Tuning a minibinder against 6-carboxy-5,6,7,8-tetrahydropterin synthase

A tyrosine stands out at this site, on a target strand whose backbone is free to pair with a binder. The target is 6-carboxy-5,6,7,8-tetrahydropterin synthase from Chloroflexota, possibly a single domain of it, and the binder has 64 residues. All structures and outcomes here come from computation, and none from experiment.

Target sequence: MSGSFQVRVEGVQFAAAHCATIGETCEPMHGHSYEVAAEVDGALAENSWVVDFVELKSILRKLCHELDHRFMLQTESRILKIESREGEWEVRTPAGAVYVLPASDVVALPIDNTTAERLAQWLSGRVWQAVGKKAVNNIKAVTVEVWEGPGQRAAHRRERLPVD

Starting binder: HDDEFPLQVRIRKPDRPDVDYRLVYDLANFERDPDDPNGYQNGRMRAYRRVDGVEVEVPLSEVF

A model of the two together, with the target as the first chain:
């Protein structure tokens, strides 16, 4: 059951590099300018809010800052062979090339591929956790939307299971 | 500075010495490719390596 009210913030951006895998191959490293939106569905709580707009946007900006200007590395990939060393990551592609990147340039993500869908899923989980620390009883769902460019978005929705 | 972000990467390939590159993504002056299904995915990227202490731009075909 969805909530009766909705709060949405949008227009938060970050730029990041990645190399997604397609079947048994890995695309060359490249970058995107991403745009992110977050939506919270729920009932009104104190102050007749579902959630404070300013707080929700701040949460989203902090999460995007973790990704911004970094190489996003899918540590749960079954295709890339990934090793962590002090100060560095090594990433072996199926074609046999090895990329060695300083850890300060990398954000490691617990996902199997750096698709917009998996980014939306990871972000929705992080937003869910952040908003849940303050007003869990009234929030029914969180959706995060990720654009890799105009007209191309993926979204992931998390819902609280119905009581009963 | 500018609307760019650099990444440092050492690339190891069979049958050649490891090469350190500085990859730079220029996001401010990118003209979108309407025929690319990922529109923004291929932001303008430049690659540089050092030759005798001097940083030199190299083609992406050398890097990847």
């Amino acid at each position: 059951m969805s909530g009766s009210f909705q709060v949405r913030v949008e227009g938060v951006q970050f730029a990041a590099a990645h190399c997604a895998t397609i079947g048994e191959t890995c695309e060359p490293m490249h970058g995107h300018s991403y745009e992110v939106a977050a939506e919270v569905d729920g009932a009104l709580a104190e102050n007749s809010w579902v959630v404070d707009f300013v707080e929700l946007k701040s949460i989203l900006r902090k999460l995007c800052h973790e990704l911004d200007h970094r190489f996003m590395l899918q540590t749960e990939s079954r295709i890339l062979k990934i090793e962590s060393r002090e100060g560095e990551w090594e990433v072996r592609t199926p074609a046999g090339a090895v990329y060695v990147l300083p850890a300060s340039d990398v954000v490691a993500l617990p996902i199997d591929n750096t698709t917009a869908e998996r980014l939306a899923q990871w972000l929705s989980g992080r937003v869910w956790q952040a908003v849940g620390k303050k007003a869990v009883n009234n929030i029914k769902a969180v959706t995060v939307e990720v654009w890799e460019g105009p007209g191309q978005r993926a979204a992931h929705r998390r819902e609280r299971l119905p009581v009963d | 500075h500018d609307d760019e972000f650099p990444l440092q990467v050492r690339i190891r390939k069979p049958d050649r010495p490891d090469v350190d590159y500085r990859l730079v993504y220029d996001l401010a002056n990118f003209e979108r490719d309407p025929d690319d299904p990922n529109g923004y995915q291929n932001g303008r990227m430049r690659a540089y390596r050092r030759v005798d202490g001097v940083e030199v731009e190299v083609p992406l075909s050398e890097v990847f």

The binder's first strand pairs with target V98 and V100, laying its V9 and I11 against that tyrosine, Y99. Every substitution below is in the binder, and each variant is compared with the baseline, the leading design so far.

What does Y40F do in the binder's helix? Prediction: the modelled interaction is essentially unchanged. Without its hydroxyl, the ring trades target E148 for G149 and P150, so the hydroxyl seems dispensable.

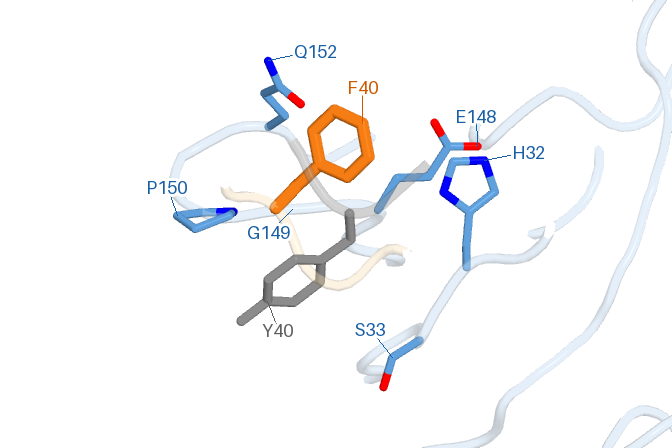
Y40F near target E148, G149 and P150, with the old side chain gray, the new one orange and target residues blue. Here and below, any dashes link polar atoms that lie close in one sampled model; the discussion ignores those that don't recur across predictions.

What happens with R12K in the first strand and N42L in the helix? Prediction: the pair comes out ahead and becomes the baseline. K12 keeps arginine's salt bridge to target E90 and backbone hydrogen bond to V98, and also rests against V98 and V100. N42 only grazed target G31, and L42 finds no steady partner here. Lysine's fit against the valines may help, but neither substitution is tested alone.

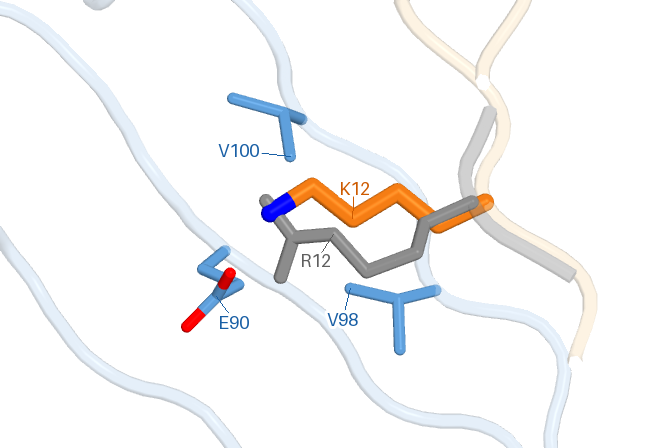
R12K beside target E90, V98 and V100.

How does Q41G, which strips a side chain from the helix, fare? Prediction: it is computed to be neutral. Glutamine leans on target H32, whereas glycine just brushes H30 and G31. That lost contact apparently contributes little.

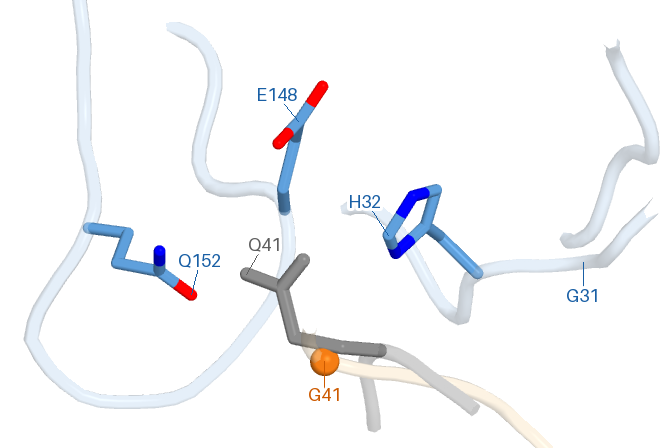
Q41G near target G31 and H32.

What about E4D and V56T, in the first and fourth strands? Prediction: they come out level with the baseline. Either acid at position 4 merely skims target H69, and neither residue at 56 holds a target contact, which probably explains the tie.

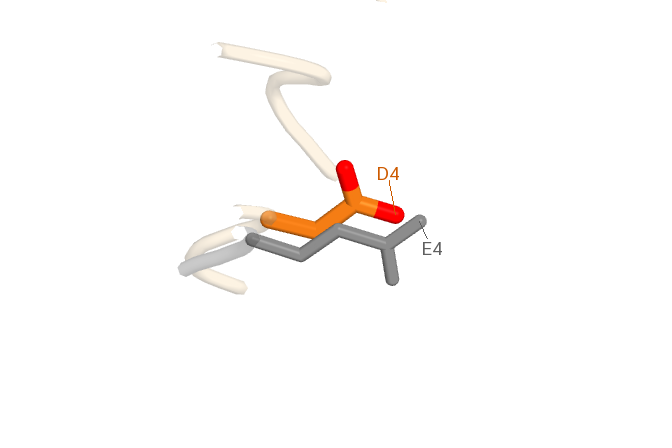
E4D, with no target residue near enough to draw.

What follows from L7Y and Q8D, neighbors in the first strand? Prediction: the modelled interaction gets weaker. Leucine sits against target D105, and tyrosine reaches A17 and M29 as well. Meanwhile, aspartate gives up glutamine's contact with target P102 and its backbone hydrogen bond to D105. A bulky ring might displace the strand, or the new acid might be repelled by D105; this variant cannot separate the two.

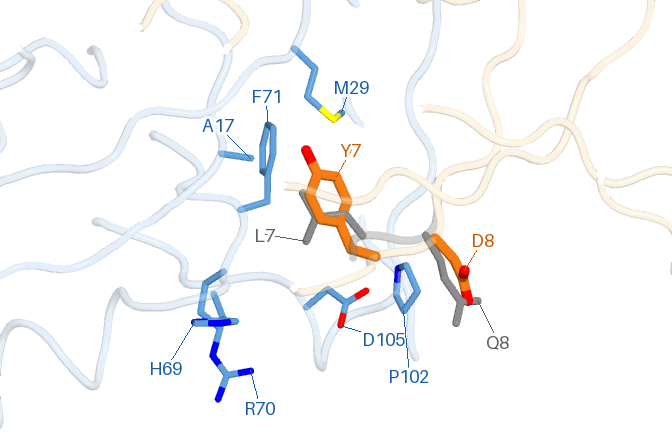
L7Y and Q8D among target A17, M29, P102 and D105.

What is the effect of G39D, in the loop before the helix? Prediction: no appreciable change is computed. Neither residue engages the target steadily, so the added charge seems to have nothing to act on.

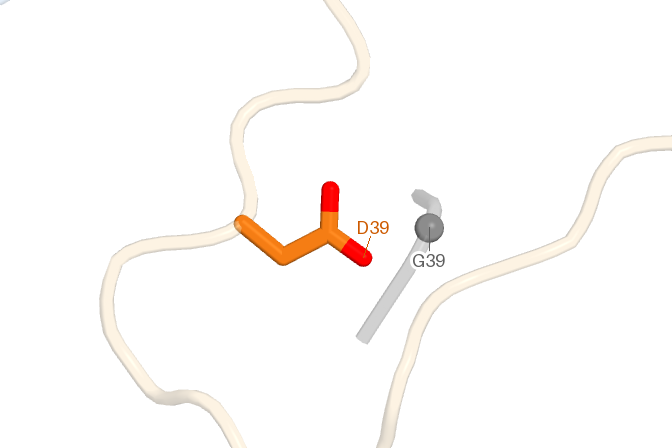
G39D, with the old binder laid onto the new pose and no target residue near enough to draw.

How does Q8N compare with the baseline? Prediction: the two finish about even. Asparagine is as short as aspartate but uncharged, and it preserves both the contact with target P102 and the backbone hydrogen bond to D105. Glutamine's length looks unnecessary.

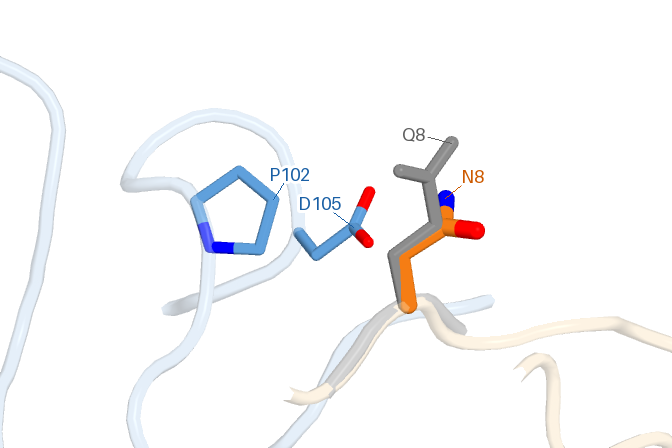
Q8N beside target P102 and D105.

And L7F, on its own? Prediction: it is computed to be unfavorable. The ring meets target A17, M29 and L101 but leaves D105, and binder Q8 loses P102. As with tyrosine, touching more residues brings no benefit, suggesting that an aromatic ring here disturbs the neighboring stretch of strand.

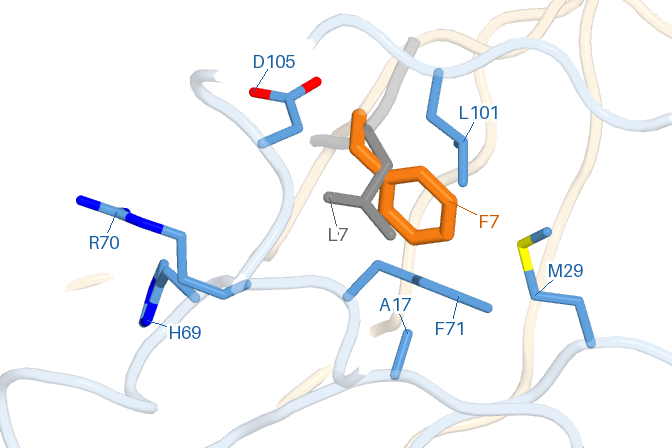
L7F among target A17, M29, L101 and D105.

What comes of enlarging two hydrophobic residues with V9L and F64W? Prediction: the modelled interaction holds steady. L9 keeps valine's partners, target Y99 and L101, and adds M29. At the binder's C terminus, tryptophan covers target P28, M29 and Y99 just as phenylalanine does. Binder R10 also forms a salt bridge with target E88, yet none of this brings a net gain.

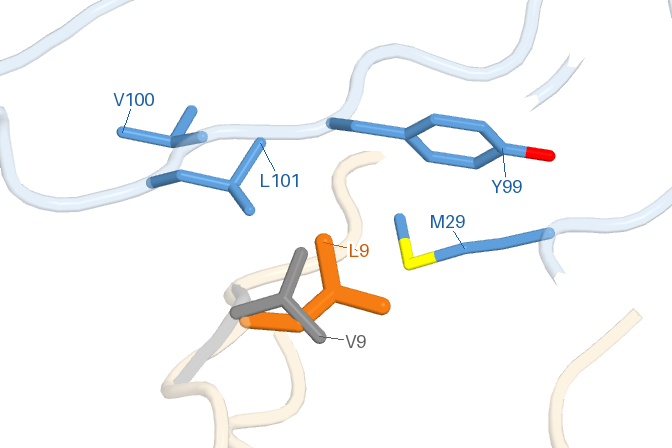
V9L beside target M29, Y99 and L101.

What if R10E reverses a charge while K12R restores the original arginine? Prediction: the variant ties with the baseline. Both backbone hydrogen bonds, to target V100 and V98, survive, as does the salt bridge from position 12 to E90. R12 lacks lysine's side-chain contact with the valines, and binder F5 loses target A15, A16 and H69, while binder V9 and Y25 gain M29 and P14 gains G96. These shifts may offset one another, and they leave lysine's own contribution uncertain.

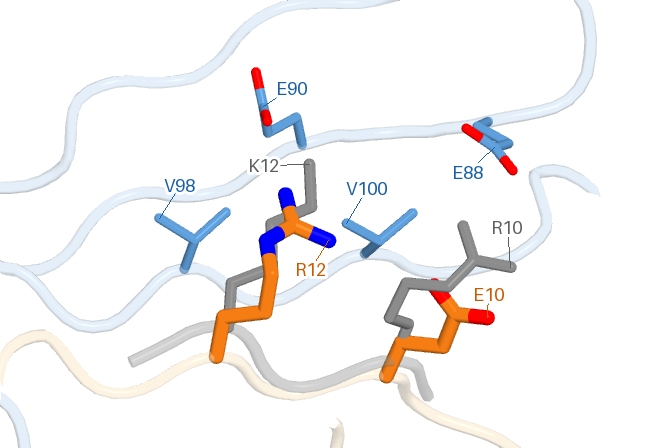
K12R and R10E near target E88, E90, V98 and V100.

How do Q8S and Y40F fare together? Prediction: they are computed to be neutral. Even serine retains target P102 and the backbone hydrogen bond to D105. Y40 only skirts target H32 and P150 in this baseline, so the lack of a steady contact for F40 probably costs little.

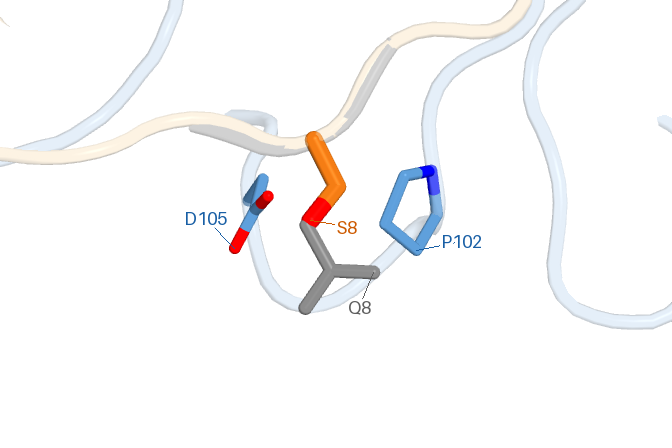
Q8S beside target P102 and D105.

What does the extra carbon of V9I do? Prediction: the variant comes out neither ahead nor behind. Like leucine, isoleucine adds target M29 to Y99 and L101, and binder R10 again pairs with target E88, although binder F64 loses P28. Valine already seems large enough.

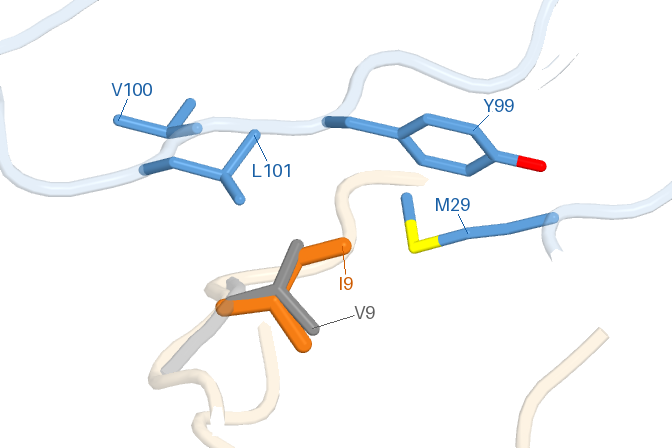
V9I beside target M29, Y99 and L101.

What happens when L27G removes a side chain from a binder loop? Prediction: it is predicted to stabilize the complex and joins K12 and L42 in the baseline. Leucine lay against target A15, whereas glycine only brushes S33, and binder F30 loses S33. However, the binder's N-terminal H1 now settles onto target Q13, F14 and A15. Removing leucine plausibly makes room for that histidine.

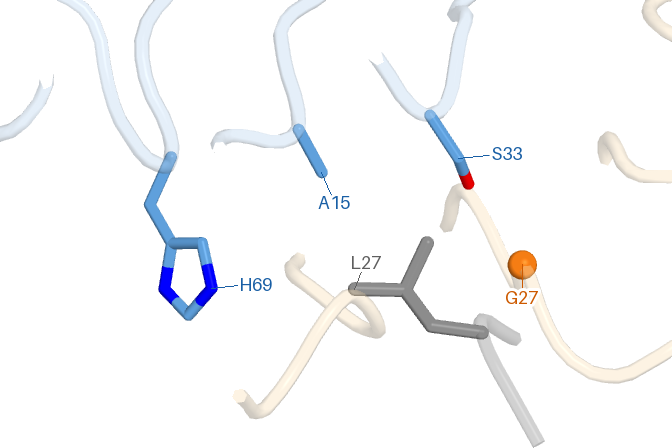
L27G near target A15, S33 and H69.

What about F5N in the first strand with Y25F in the second? Prediction: the modelled interaction gets much weaker, and the pose shifts. F5 covers target A15, A16, A17 and H69, but asparagine keeps only H69. Y25 touches target A15, G31 and H32 and hydrogen bonds to S33. F25, lacking the hydroxyl, moves to the patch F5 vacated, and binder H1 loses Q13, F14 and A15. Either the missing ring or the missing hydroxyl could be responsible.

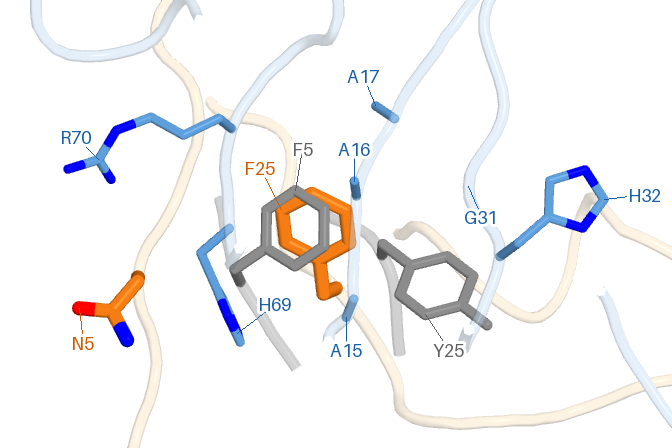
Y25F and F5N around target A15, A16, A17, G31, H32 and H69.

How does F5W, a larger ring, fare alone? Prediction: it comes out far behind. Tryptophan keeps all of phenylalanine's partners and adds target R70, but binder H1 again loses Q13, F14 and A15. The small alanines seem to offer a surface suited to a phenyl ring, and extra bulk may unsettle the nearby N terminus.

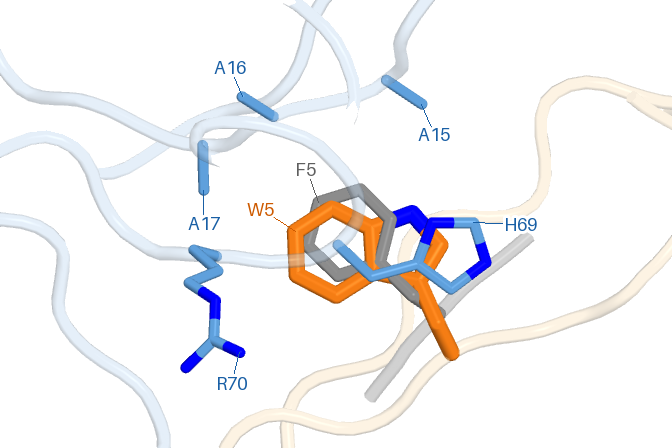
F5W against target A15, A16, A17, H69 and R70.

What does L42Y change in the helix? Prediction: the computed outcome stays about the same. L42, which in this baseline rests on target H30, gives way to a tyrosine resting on P28, while binder D2 loses target H69. Either side chain seems able to find a partner.

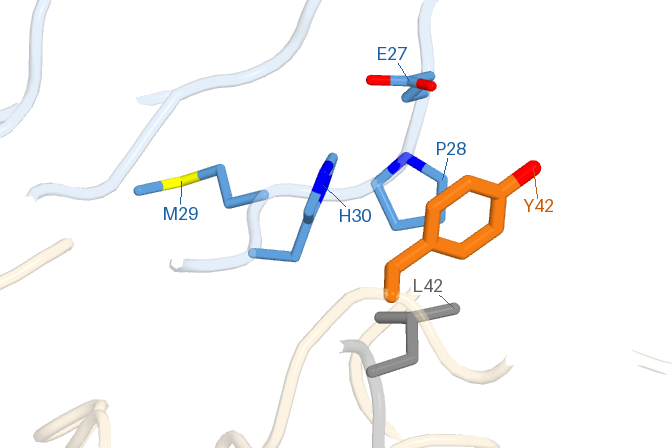
L42Y near target P28 and H30.

What follows from F5S combined with K12E? Prediction: the pair is computed to be strongly unfavorable, and the binder cannot be placed reliably, so its new contacts are unknown. Serine removes the ring covering target A15, A16, A17 and H69. Glutamate replaces a lysine that pairs with target E90, though it also lies near the positive R85. Lost hydrophobic cover and repulsion from E90 are both plausible causes.

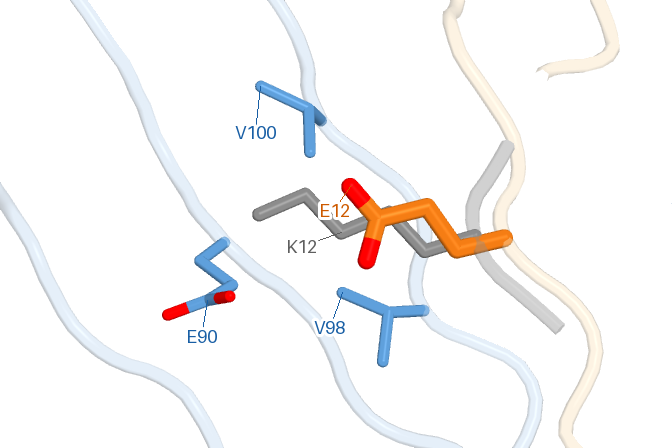
K12E near target E90, V98 and V100.

What of F5L, which is hydrophobic but has no ring? Prediction: it is predicted to destabilize the complex, though less than tryptophan. Leucine holds target A16, A17 and H69 but misses A15. Binder H1 loses Q13, F14 and A15, and a new backbone hydrogen bond from binder E4 to target H69 does not make up the difference. Shape appears to matter as well as hydrophobicity.

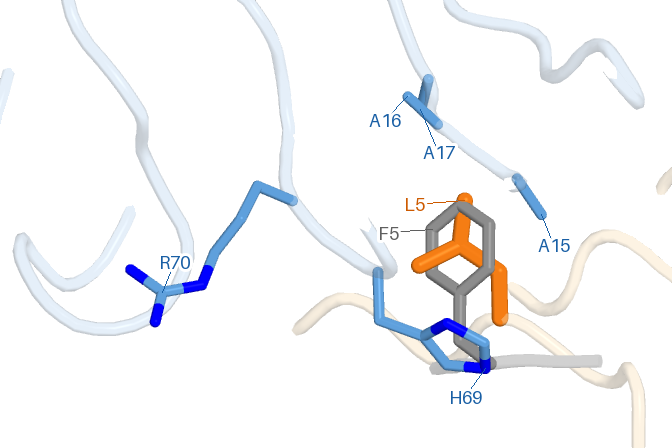
F5L beside target A15, A16, A17 and H69.

How does L7I, a change of branching, compare? Prediction: the modelled interaction is about as strong as before. Isoleucine keeps leucine's contacts in this baseline, target F71 and D105, and adds R70. It apparently fits where the aromatic rings did not.

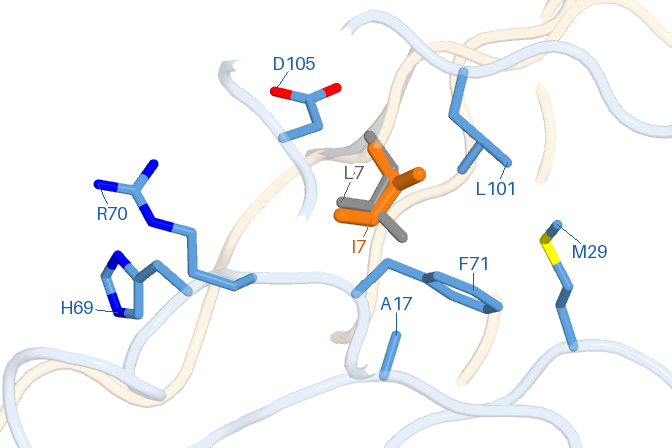
L7I among target R70, F71 and D105.

The best design overall carries R12K, N42L and L27G. It comes out far ahead of the starting binder in the prediction, and its interface is modelled with confidence.

Final binder: HDDEFPLQVRIKKPDRPDVDYRLVYDGANFERDPDDPNGYQLGRMRAYRRVDGVEVEVPLSEVF

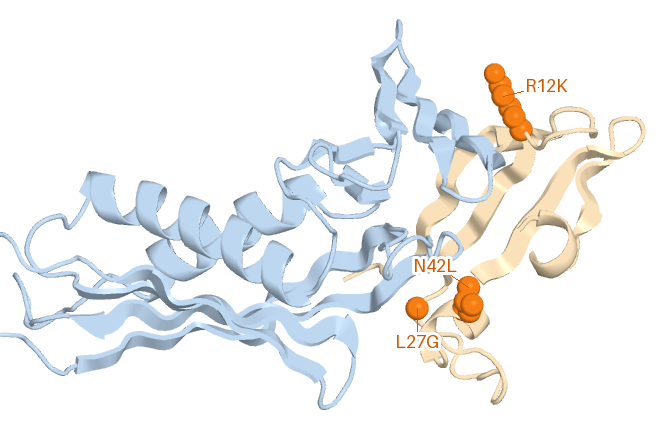
The final complex, with the target pale blue, the binder pale orange and side chains that differ from the start as orange spheres.

For this target, the predictions favor a binder strand paired with V98 and V100 and lined with well-sized hydrophobic side chains. They favor phenylalanine at binder position 5, over target A15, A16, A17 and H69, since every replacement falls behind, alone or in a pair. Position 7 suits leucine or isoleucine, and position 9 accepts valine, leucine or isoleucine against target Y99 and L101. Glycine is favored over leucine at 27, probably because it lets binder H1 reach target Q13, F14 and A15.

With less certainty, the predictions support a positive residue at 12 facing target E90, an uncharged polar residue at 8, and tyrosine at 25 to hydrogen bond with target S33. Binder positions 4, 10, 39 to 42, 56 and 64 tolerate the substitutions tried. The choices to avoid are aromatic rings at 7 and larger or smaller side chains at 5, while acids at 8 and 12 remain suspect, having appeared only alongside another substitution.